# Designing an antibody Fv against a CbrC family protein

The target is a bacterial CbrC family protein: MNPPLPLFRYHPEPLASGSIEASATTCQCCGKARGYVYTGSPYSRHELPPGSLCPWCIADGSGAARYEASFSDDYPLLDAGVAADIVTEVCERTPGYTA

The starting Fv, numbered sequentially along each chain: VH: DVQLQESGPSLVKPSQTLSLTCSVTGDSSYSILWSWIRKFPGNRLEYMGYVSSRGHAYYNPSLKSRISITRDTSKNQYYLDLNSVTTEDTATYYCANITYGYWGQGTLVTVSA VL: DIVLTQSPATLSVTPGNSVSLSCRASQSVDDFLHWYQQKSHESPRLLIKAASTLMSGIPSRFSGSGSGTDFTLSINSVETEDFGMYFCQQNLISPLTFGGGTKLEIK

In silico complex, binder last:
């Protein structure tokens, strides 16, 4: 039995939105295949195609740290005056909306 | 581990610009936002502002006309400029990522004639 | 700006006793409330994130509770290394603000 999907405070229904999907693909970050992948391609100088990261490596911040990755555009959040703690959580530890 | 180090002058004359550099090093040192905070004599802390790794900045309105926070991502360095300083700007200055609790050692800057 | 009011300003305690430090926000900050310890000539040390999450490497005698406007940092069986300043800090509404601090000192 795979571990439960992480909870994402700022993206609570990532399966319904299509940002997370079931997949047997191995996560590029942790090397594990835990049954789900992120369907987007984060902002990063490293190659991270759709399906390359699992939601567990997003939630614990390892994906962002290892690949200098951001899963959302920070500019609209910063322009709206969103507090730094929230911007950091959204960009570094939350799946982006992919469609 | 992440290490932050502030550098710059310890003494600045009134009406001059205070300029500080924050150097960030260590494994997994990436984060989207980096902040400057200062601690006045008497233990009052003031959040000054941040800059994002993509160049977007926020400034505390109390400082907005005098402050600039910038970055050089190739060097992983972040800069504070505070214009037109007075003795009331004497404080210990920290660079930090306050979301994750990474703080530099702090640098005392004295503004004195 | 959100004002964080810490009380008491100074708390004198004999090592081995337990204490609680209060932080009250002028409006709700949900759980976006951090607790810091700062000893003389040191940088702030993050103890508690998000009101109640103990940071790695912080002794279990520290705990945090509360949400909204009323928050508490508790220290069970205070040790001599715990004396110093304690600050709360909110990360919800810009500009981010700090409390005025509580000084924990030996009785």
């Amino acid at each position: 039995m795979n571990p439960p999907l992480p909870l994402f405070r700022y993206h609570p229904e990532p399966l319904a939105s299509g940002s997370i999907e079931a997949s047997a693909t191995t996560c590029q970050c942790c090397g594990k295949a835990r049954g789900y992948v992120y369907t987007g391609s984060p902002y990063s100088r490293h190659e991270l195609p759709p399906g390359s990261l699992c939601p567990w490596c997003i939630a614990d911040g390892s994906g962002a740290a290892r690949y200098e990755a951001s899963f959302s555009d920070d500019y609209p959040l910063l322009d709206a005056g969103v507090a730094a703690d929230i911007v950091t959580e959204v960009c570094e530890r939350t799946p982006g909306y992919t469609a | 581990d992440v290490q932050l180090q502030e550098s710059g002058p310890s003494l600045v004359k009134p009406s001059q610009t205070l300029s500080l550099t924050c150097s960030v090093t260590g494994d997994s040192s990436y984060s989207i936002l980096w902040s400057w905070i200062r601690k006045f004599p008497g233990n009052r802390l003031e959040y000054m502002g941040y800059v994002s790794s993509r160049g977007h900045a926020y400034y505390n309105p109390s400082l907005k006309s005098r402050i600039s926070i910038t970055r050089d991502t190739s060097k992983n360095q972040y800069y504070l400029d505070l214009n037109s300083v007075t003795t009331e700007d004497t404080a210990t200055y920290y660079c930090a990522n306050i979301t994750y609790g990474y703080w530099g050692q702090g640098t005392l800057v004295t503004v004195s004639a | 700006d959100i004002v964080l009011t810490q009380s008491p300003a100074t708390l004198s305690v004999t090592p081995g006793n337990s204490v609680s430090l209060s932080c009250r926000a002028s409006q709700s900050v949900d759980d976006f409330l951090h607790w810091y310890q700062q000893k003389s000539h040191e940088s702030p040390r993050l103890l508690i994130k998000a009101a109640s999450t103990l940071m790695s490497g912080i002794p279990s005698r520290f705990s945090g509770s509360g949400s909204g406007t009323d928050f508490t940092l508790s220290i069970n069986s205070v040790e001599t290394e715990d004396f110093g300043m304690y600050f709360c800090q909110q990360n919800l509404i810009s500009p981010l603000t700090f409390g005025g601090g509580t000084k924990l000192e030996i009785k």

All structures and binding outcomes here are computational estimates, and none has been measured.

## Heavy L33Y and light F32L

Problem: Would heavy L33Y with light F32L make the binder better?

Solution: Probably not; it is predicted to be much worse. In the starting design, our incumbent, heavy Leu33 rests against target Leu78, Ala84 and Val87, while light Phe32 covers target Arg9, Tyr10, Asp85 and Ile86. The variant cannot be placed reliably, so crowding at the first site or a gap at the second is only a guess.

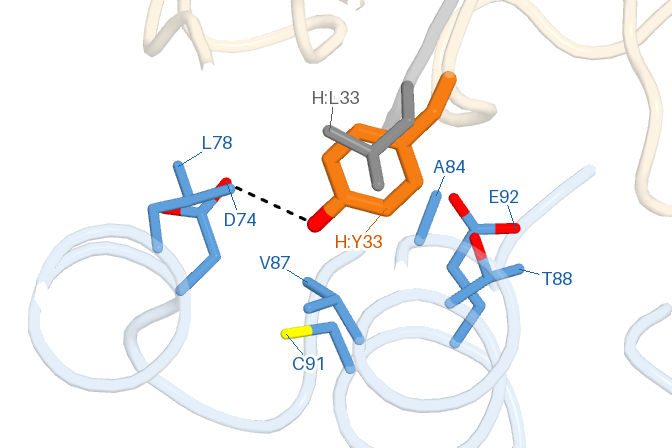
Heavy L33Y, with the old side chain gray, the new one orange, and target residues including Leu78, Ala84 and Val87 blue. The close-ups each come from a single predicted structure, whose polar contacts are dashed; the text goes by what most predictions agree on, which may be fewer bonds.

## Heavy Y30V and G55Y

Problem: What consequence do heavy Y30V and G55Y have for binding?

Solution: Predicted binding becomes far weaker. Heavy Tyr30 originally lies against target Glu68, and heavy Gly55 grazes target Tyr75. No dependable structure emerges, though the loop may need glycine's flexibility.

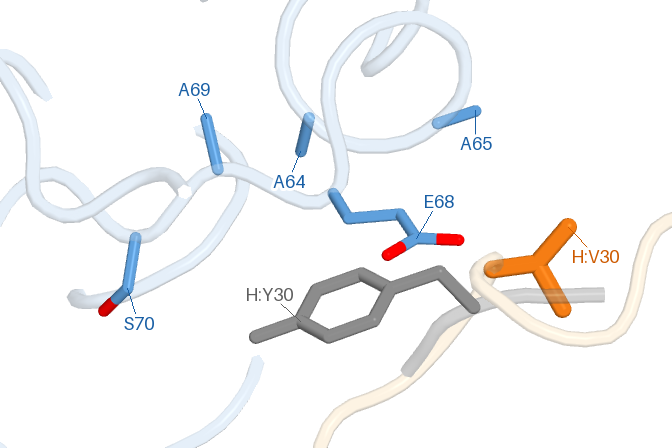
Heavy Y30V, overlaid on the incumbent's pose, near target Ala65, Glu68 and Ala69.

## Heavy Y30N and S31K

Problem: Which direction does binding move with heavy Y30N and S31K?

Solution: Downward, in the prediction. The substitutions remove the ring beside target Glu68 and the serine that hydrogen-bonds to target Glu92. Lysine might seem suited to glutamate, but the variant's placement is too uncertain to show any pairing.

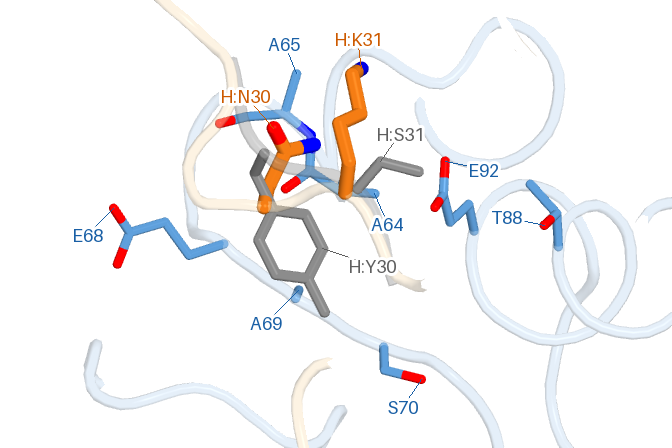
Heavy Y30N and S31K near target Glu68 and Glu92.

## Heavy S52V and R54K

Problem: What do heavy S52V and R54K do to binding?

Solution: They are predicted to weaken it. In the incumbent, heavy Ser52 hydrogen-bonds to target Asp74, and heavy Arg54 forms salt bridges with target Asp73 and Asp74. Valine lacks a hydroxyl and lysine may span two acids less well, although no reliable model confirms either explanation.

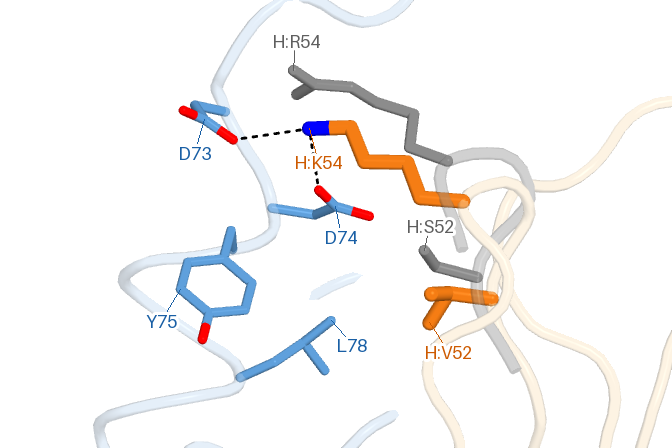
Heavy S52V and R54K near target Asp73, Asp74 and Tyr75.

## Heavy S31E and I32Y

Problem: Will the target be bound less tightly after heavy S31E and I32Y?

Solution: Yes, much less tightly, by prediction. Both original residues hydrogen-bond to target Glu92, heavy Ile32 through its backbone while also contacting target Asp74 and Thr88. The new geometry is unresolved; repulsion between glutamates and an oversized ring are both plausible.

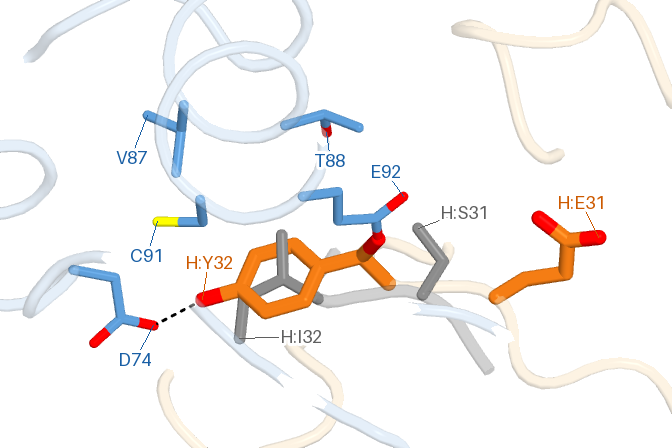
Heavy S31E and I32Y near target Asp74, Thr88 and Glu92.

## Heavy Y30F and Y100K

Problem: With heavy Y30F and Y100K, would you call the result a stronger or weaker binder?

Solution: Neither; predicted binding is comparable, and the incumbent stays. Heavy Phe30 keeps the contact with target Glu68 and adds Ala69. Heavy Lys100 trades tyrosine's packing and hydrogen bonds around target Glu92 and Arg93 for a salt bridge to Glu92. Gains and losses, here and elsewhere, appear to cancel.

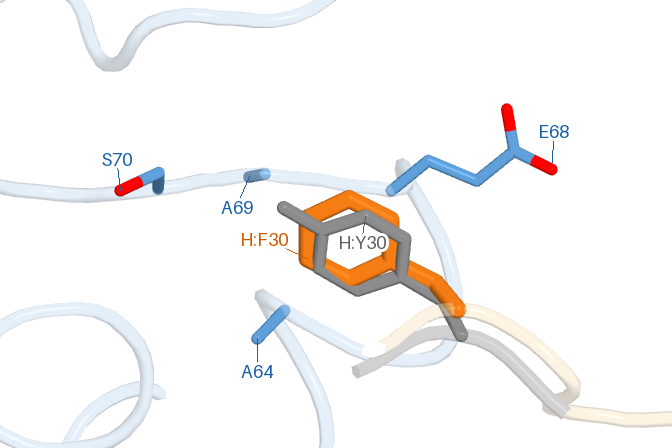
Heavy Y30F near target Glu68 and Ala69.

## Heavy I32L and light L92V

Problem: Would heavy I32L with light L92V improve the binder?

Solution: Probably not; the computed result is far worse. Heavy Ile32 sits among target Asp74, Thr88 and Glu92, whereas light Leu92 only brushes target Ala83 and Ile86. Isoleucine's exact shape may therefore matter, but the substitutions are not separated and the variant has no trustworthy pose.

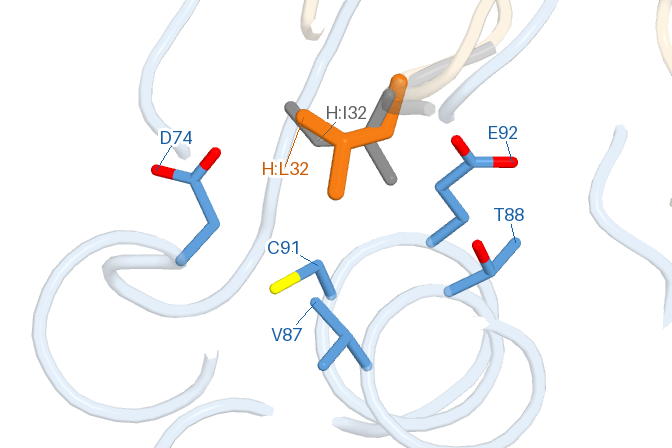
Heavy I32L near target Asp74, Thr88 and Glu92.

## Heavy L33V and Y100V

Problem: How do heavy L33V and Y100V affect binding?

Solution: Binding is expected to become much weaker. The complex cannot be modelled with confidence. Valine may be too short to replace heavy Leu33 against target Leu78 and Val87, and it cannot reproduce heavy Tyr100's side-chain hydrogen bonding around target Glu92 and Arg93.

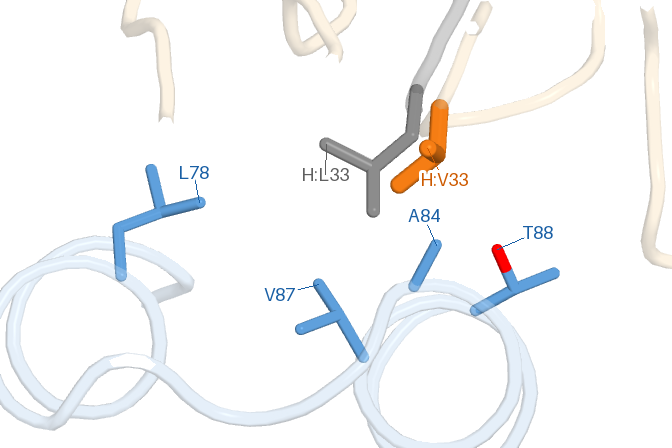
Heavy L33V near target Leu78, Ala84 and Val87.

## Heavy T99H and light N91A

Problem: Which way does binding move with heavy T99H and light N91A?

Solution: Upward, by prediction, and this variant becomes the incumbent. Heavy His99 keeps threonine's contacts with target Asp85 and Thr88 and adds a hydrogen bond to Glu89. Light Ala91, like the asparagine before it, touches target Asp85. A longer hydrogen-bond donor seems to suit this acidic helix, though either substitution may contribute. The gain comes despite lost hydrogen bonds from heavy Ser52 to target Asp74 and from heavy Tyr100 to target Arg93.

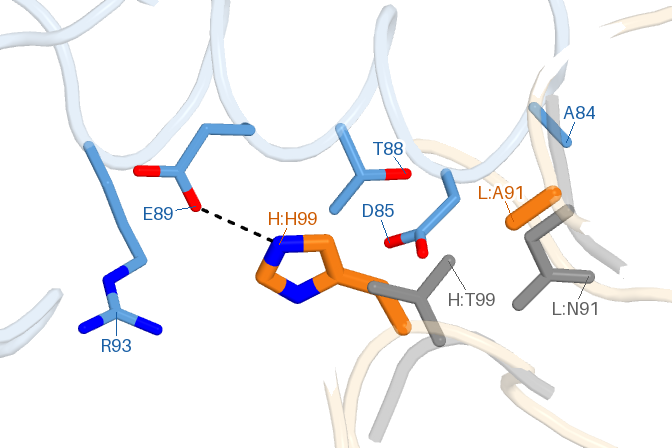
Heavy T99H and light N91A near target Asp85, Thr88 and Glu89.

## Heavy H56M and light S94F

Problem: What do heavy H56M and light S94F do to binding?

Solution: They weaken predicted binding. Heavy Met56 lies against target Tyr75, Leu78 and Asp79 but gives up histidine's hydrogen bond to Asp79. Light Phe94 meets target Ala84, where serine only skimmed neighbouring residues. The added packing may not repay the lost polar contact.

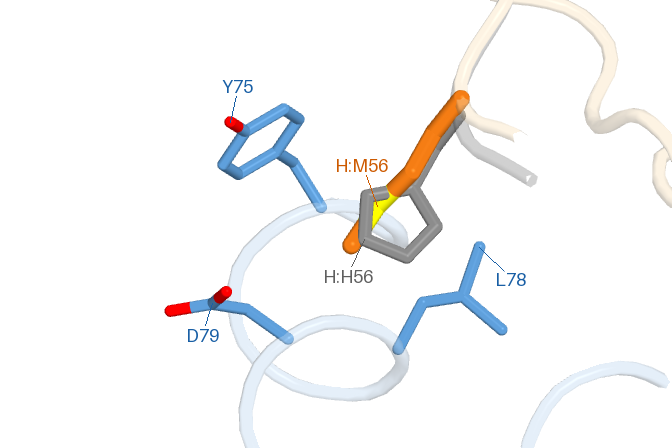
Heavy H56M near target Tyr75, Leu78 and Asp79.

## Heavy S28F and Y100G

Problem: Will the target be held less tightly after heavy S28F and Y100G?

Solution: Yes, less tightly, as modelled. Heavy Phe28 reaches target Ala65 and Arg66, a patch serine hardly touched. However, heavy Gly100 abandons target Thr88, Glu92 and Arg93. The links from heavy His99 to target Glu89 and light Lys49 to target Asp85 also vanish, so the losses probably outweigh the new packing.

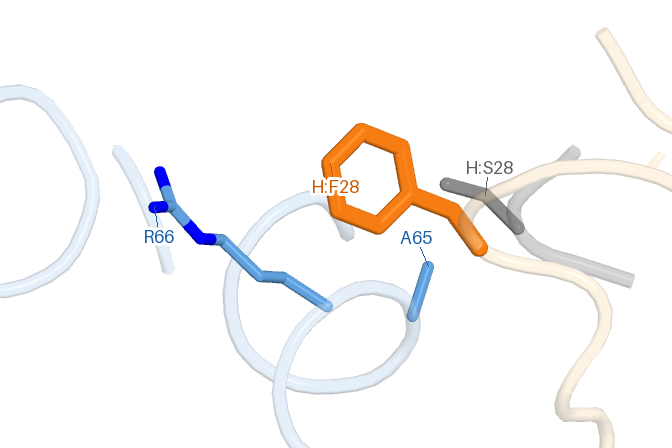
Heavy S28F near target Ala65 and Arg66.

## Heavy S28W and S52F

Problem: Would you call the binder stronger or weaker with heavy S28W and S52F?

Solution: Stronger, in the prediction, and both substitutions join the incumbent. Two serines that made little contact give way to rings: heavy Trp28 leans on target Ala65 and Arg66, and heavy Phe52 covers target Leu78, Ala84 and Val87, partly taking over from heavy Leu33 and Tyr50. Burying more nonpolar surface at either site could explain the gain.

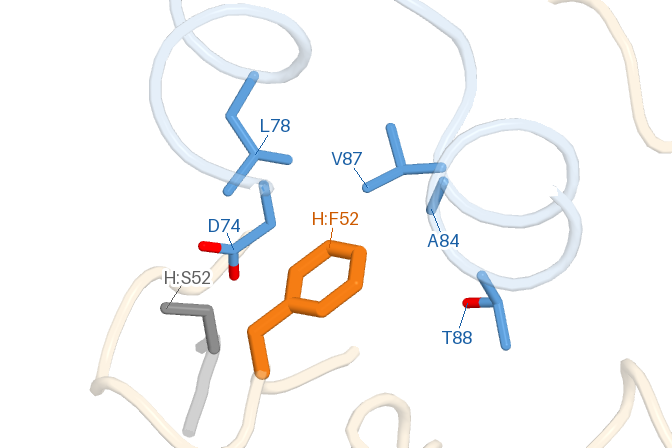
Heavy S52F near target Leu78, Ala84 and Val87.

## Heavy Y30F and S31H

Problem: Would heavy Y30F and S31H make the binder better?

Solution: Probably, yes; predicted binding improves, and this becomes the incumbent. Heavy Phe30 preserves tyrosine's contacts with target Ala65 and Glu68. Heavy His31 hydrogen-bonds to target Glu92 as serine did, and also presses against it. That extra packing may be what helps, even as heavy His99 loses a hydrogen bond to target Arg93.

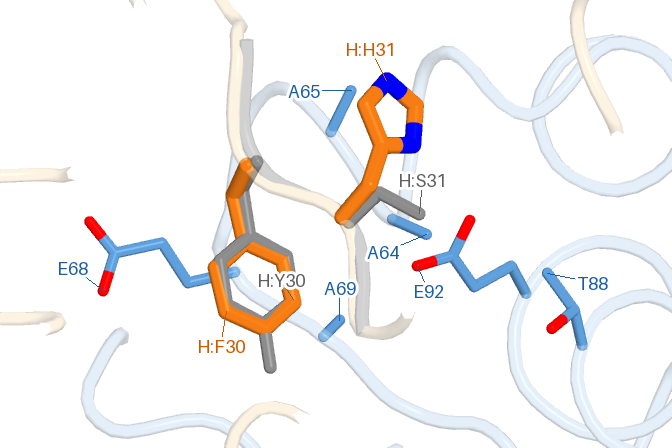
Heavy Y30F and S31H near target Ala65, Glu68 and Glu92.

## Heavy F52I and Y100F

Problem: What consequence do heavy F52I and Y100F have for binding?

Solution: Computed binding becomes far weaker. Heavy Ile52 touches target Asp74 and Leu78 but loses Ala84 and Val87. Heavy Phe100 still contacts target Arg93 but lacks the hydroxyl for bonding to Glu92. Both losses plausibly matter.

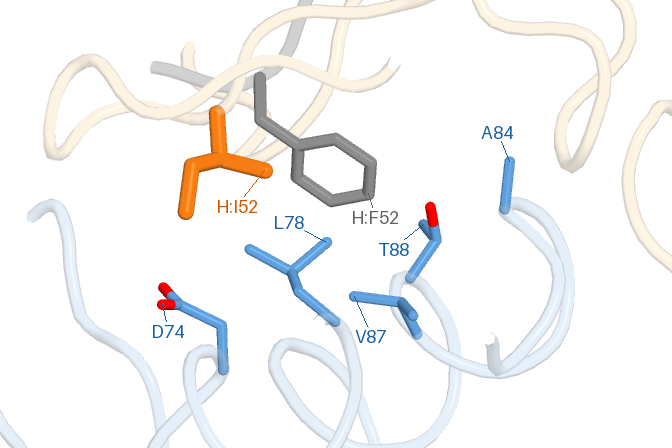
Heavy F52I near target Asp74, Leu78, Ala84 and Val87.

## Heavy Y50N and light D31Y

Problem: Which direction does binding move with heavy Y50N and light D31Y?

Solution: Downward, as modelled. Heavy Asn50 scarcely reaches target Ala84, where tyrosine rested. Light Tyr31 replaces aspartate's salt bridge to target Arg9 with a hydrogen bond and packing, while light Phe32 loses that arginine. A charged partner may suit it better.

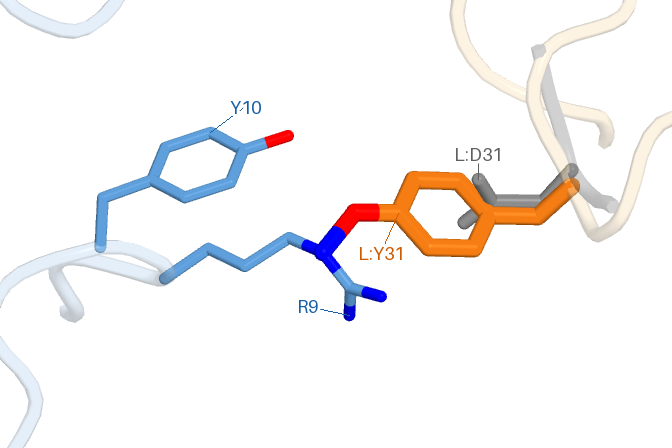
Light D31Y near target Arg9 and Tyr10.

## Heavy F52W and H56I

Problem: What do heavy F52W and H56I do to binding?

Solution: They are predicted to weaken it greatly. Heavy Trp52 keeps target Leu78 but exchanges Ala84 and Val87 for Asp74 and Tyr75, perhaps because it is too large for phenylalanine's niche. Heavy Ile56 loses histidine's contact with target Leu78, and heavy Arg54 loses its backbone hydrogen bond to target Tyr75.

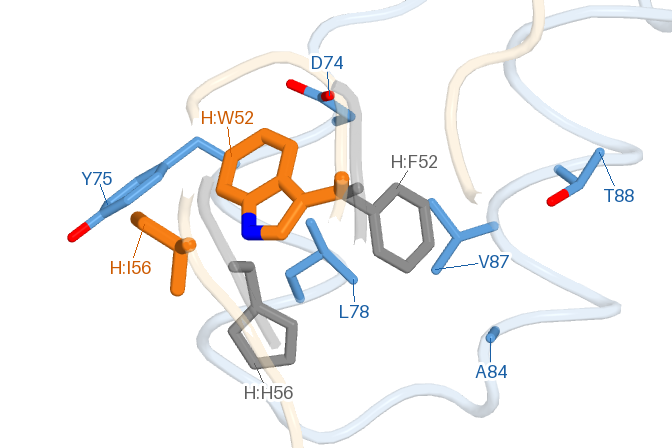
Heavy F52W and H56I near target Asp74, Tyr75 and Leu78.

## Heavy H99S and light D31Y

Problem: Will the target be bound less tightly after heavy H99S and light D31Y?

Solution: Yes, far less tightly, by prediction. Heavy Ser99 still engages target Asp85 and Thr88, but loses histidine's hydrogen bonds to Glu89 and the Asp85 backbone. Light Tyr31 again forfeits the salt bridge to target Arg9. The drop is steeper than when light D31Y accompanies heavy Y50N, which suggests that heavy His99 matters.

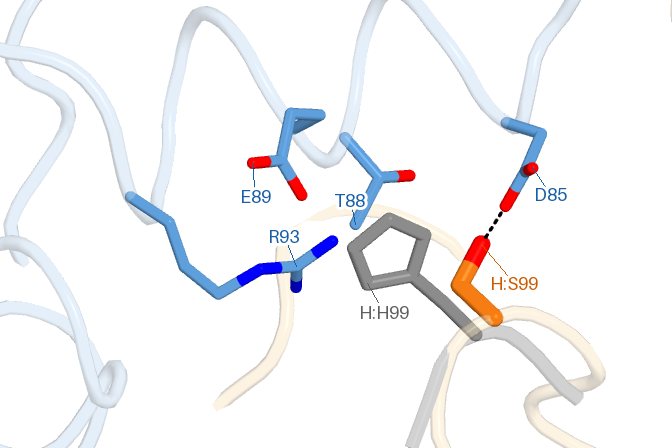
Heavy H99S near target Asp85, Thr88 and Glu89.

## The resulting design

The best design carries heavy S28W, Y30F, S31H, S52F and T99H with light N91A. It is predicted to bind far better than the start, with a confidently modelled interface.

Its sequence: VH: DVQLQESGPSLVKPSQTLSLTCSVTGDWSFHILWSWIRKFPGNRLEYMGYVFSRGHAYYNPSLKSRISITRDTSKNQYYLDLNSVTTEDTATYYCANIHYGYWGQGTLVTVSA VL: DIVLTQSPATLSVTPGNSVSLSCRASQSVDDFLHWYQQKSHESPRLLIKAASTLMSGIPSRFSGSGSGTDFTLSINSVETEDFGMYFCQQALISPLTFGGGTKLEIK

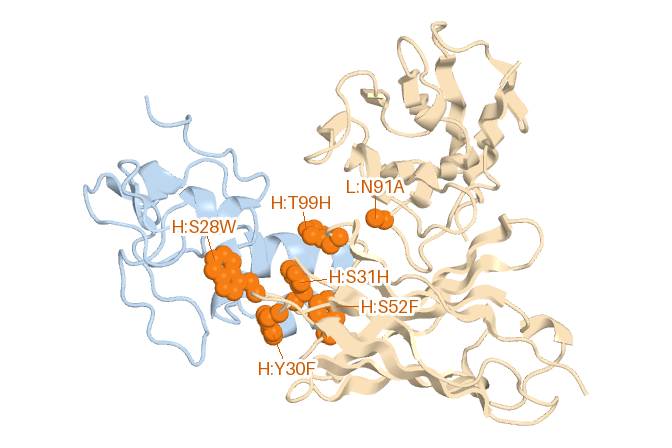
The whole complex, with the target pale blue, the binder pale orange and the substituted side chains as orange spheres.

## What this target wants

The predictions favor hydrogen-bond donors along the target's acidic helix: heavy His99 for Asp85 and Glu89, and heavy His31 and Tyr100 for Glu92. They also favor aromatic packing, with heavy Phe52 on target Leu78, Ala84 and Val87, and heavy Trp28 and Phe30 around target Ala65. Opposite charges complete the fit, pairing heavy Arg54 with target Asp73 and Asp74, and light Asp31 with target Arg9.

Because substitutions come in pairs, lessons about single positions remain inferences. The predictions discourage reshaping heavy Ile32 or Leu33, removing the ring at heavy position 30, exchanging heavy Phe52 for isoleucine or tryptophan, and making heavy His56 nonpolar. At heavy position 100, lysine appears tolerated, but they disfavor residues with no side-chain group to bond to target Glu92.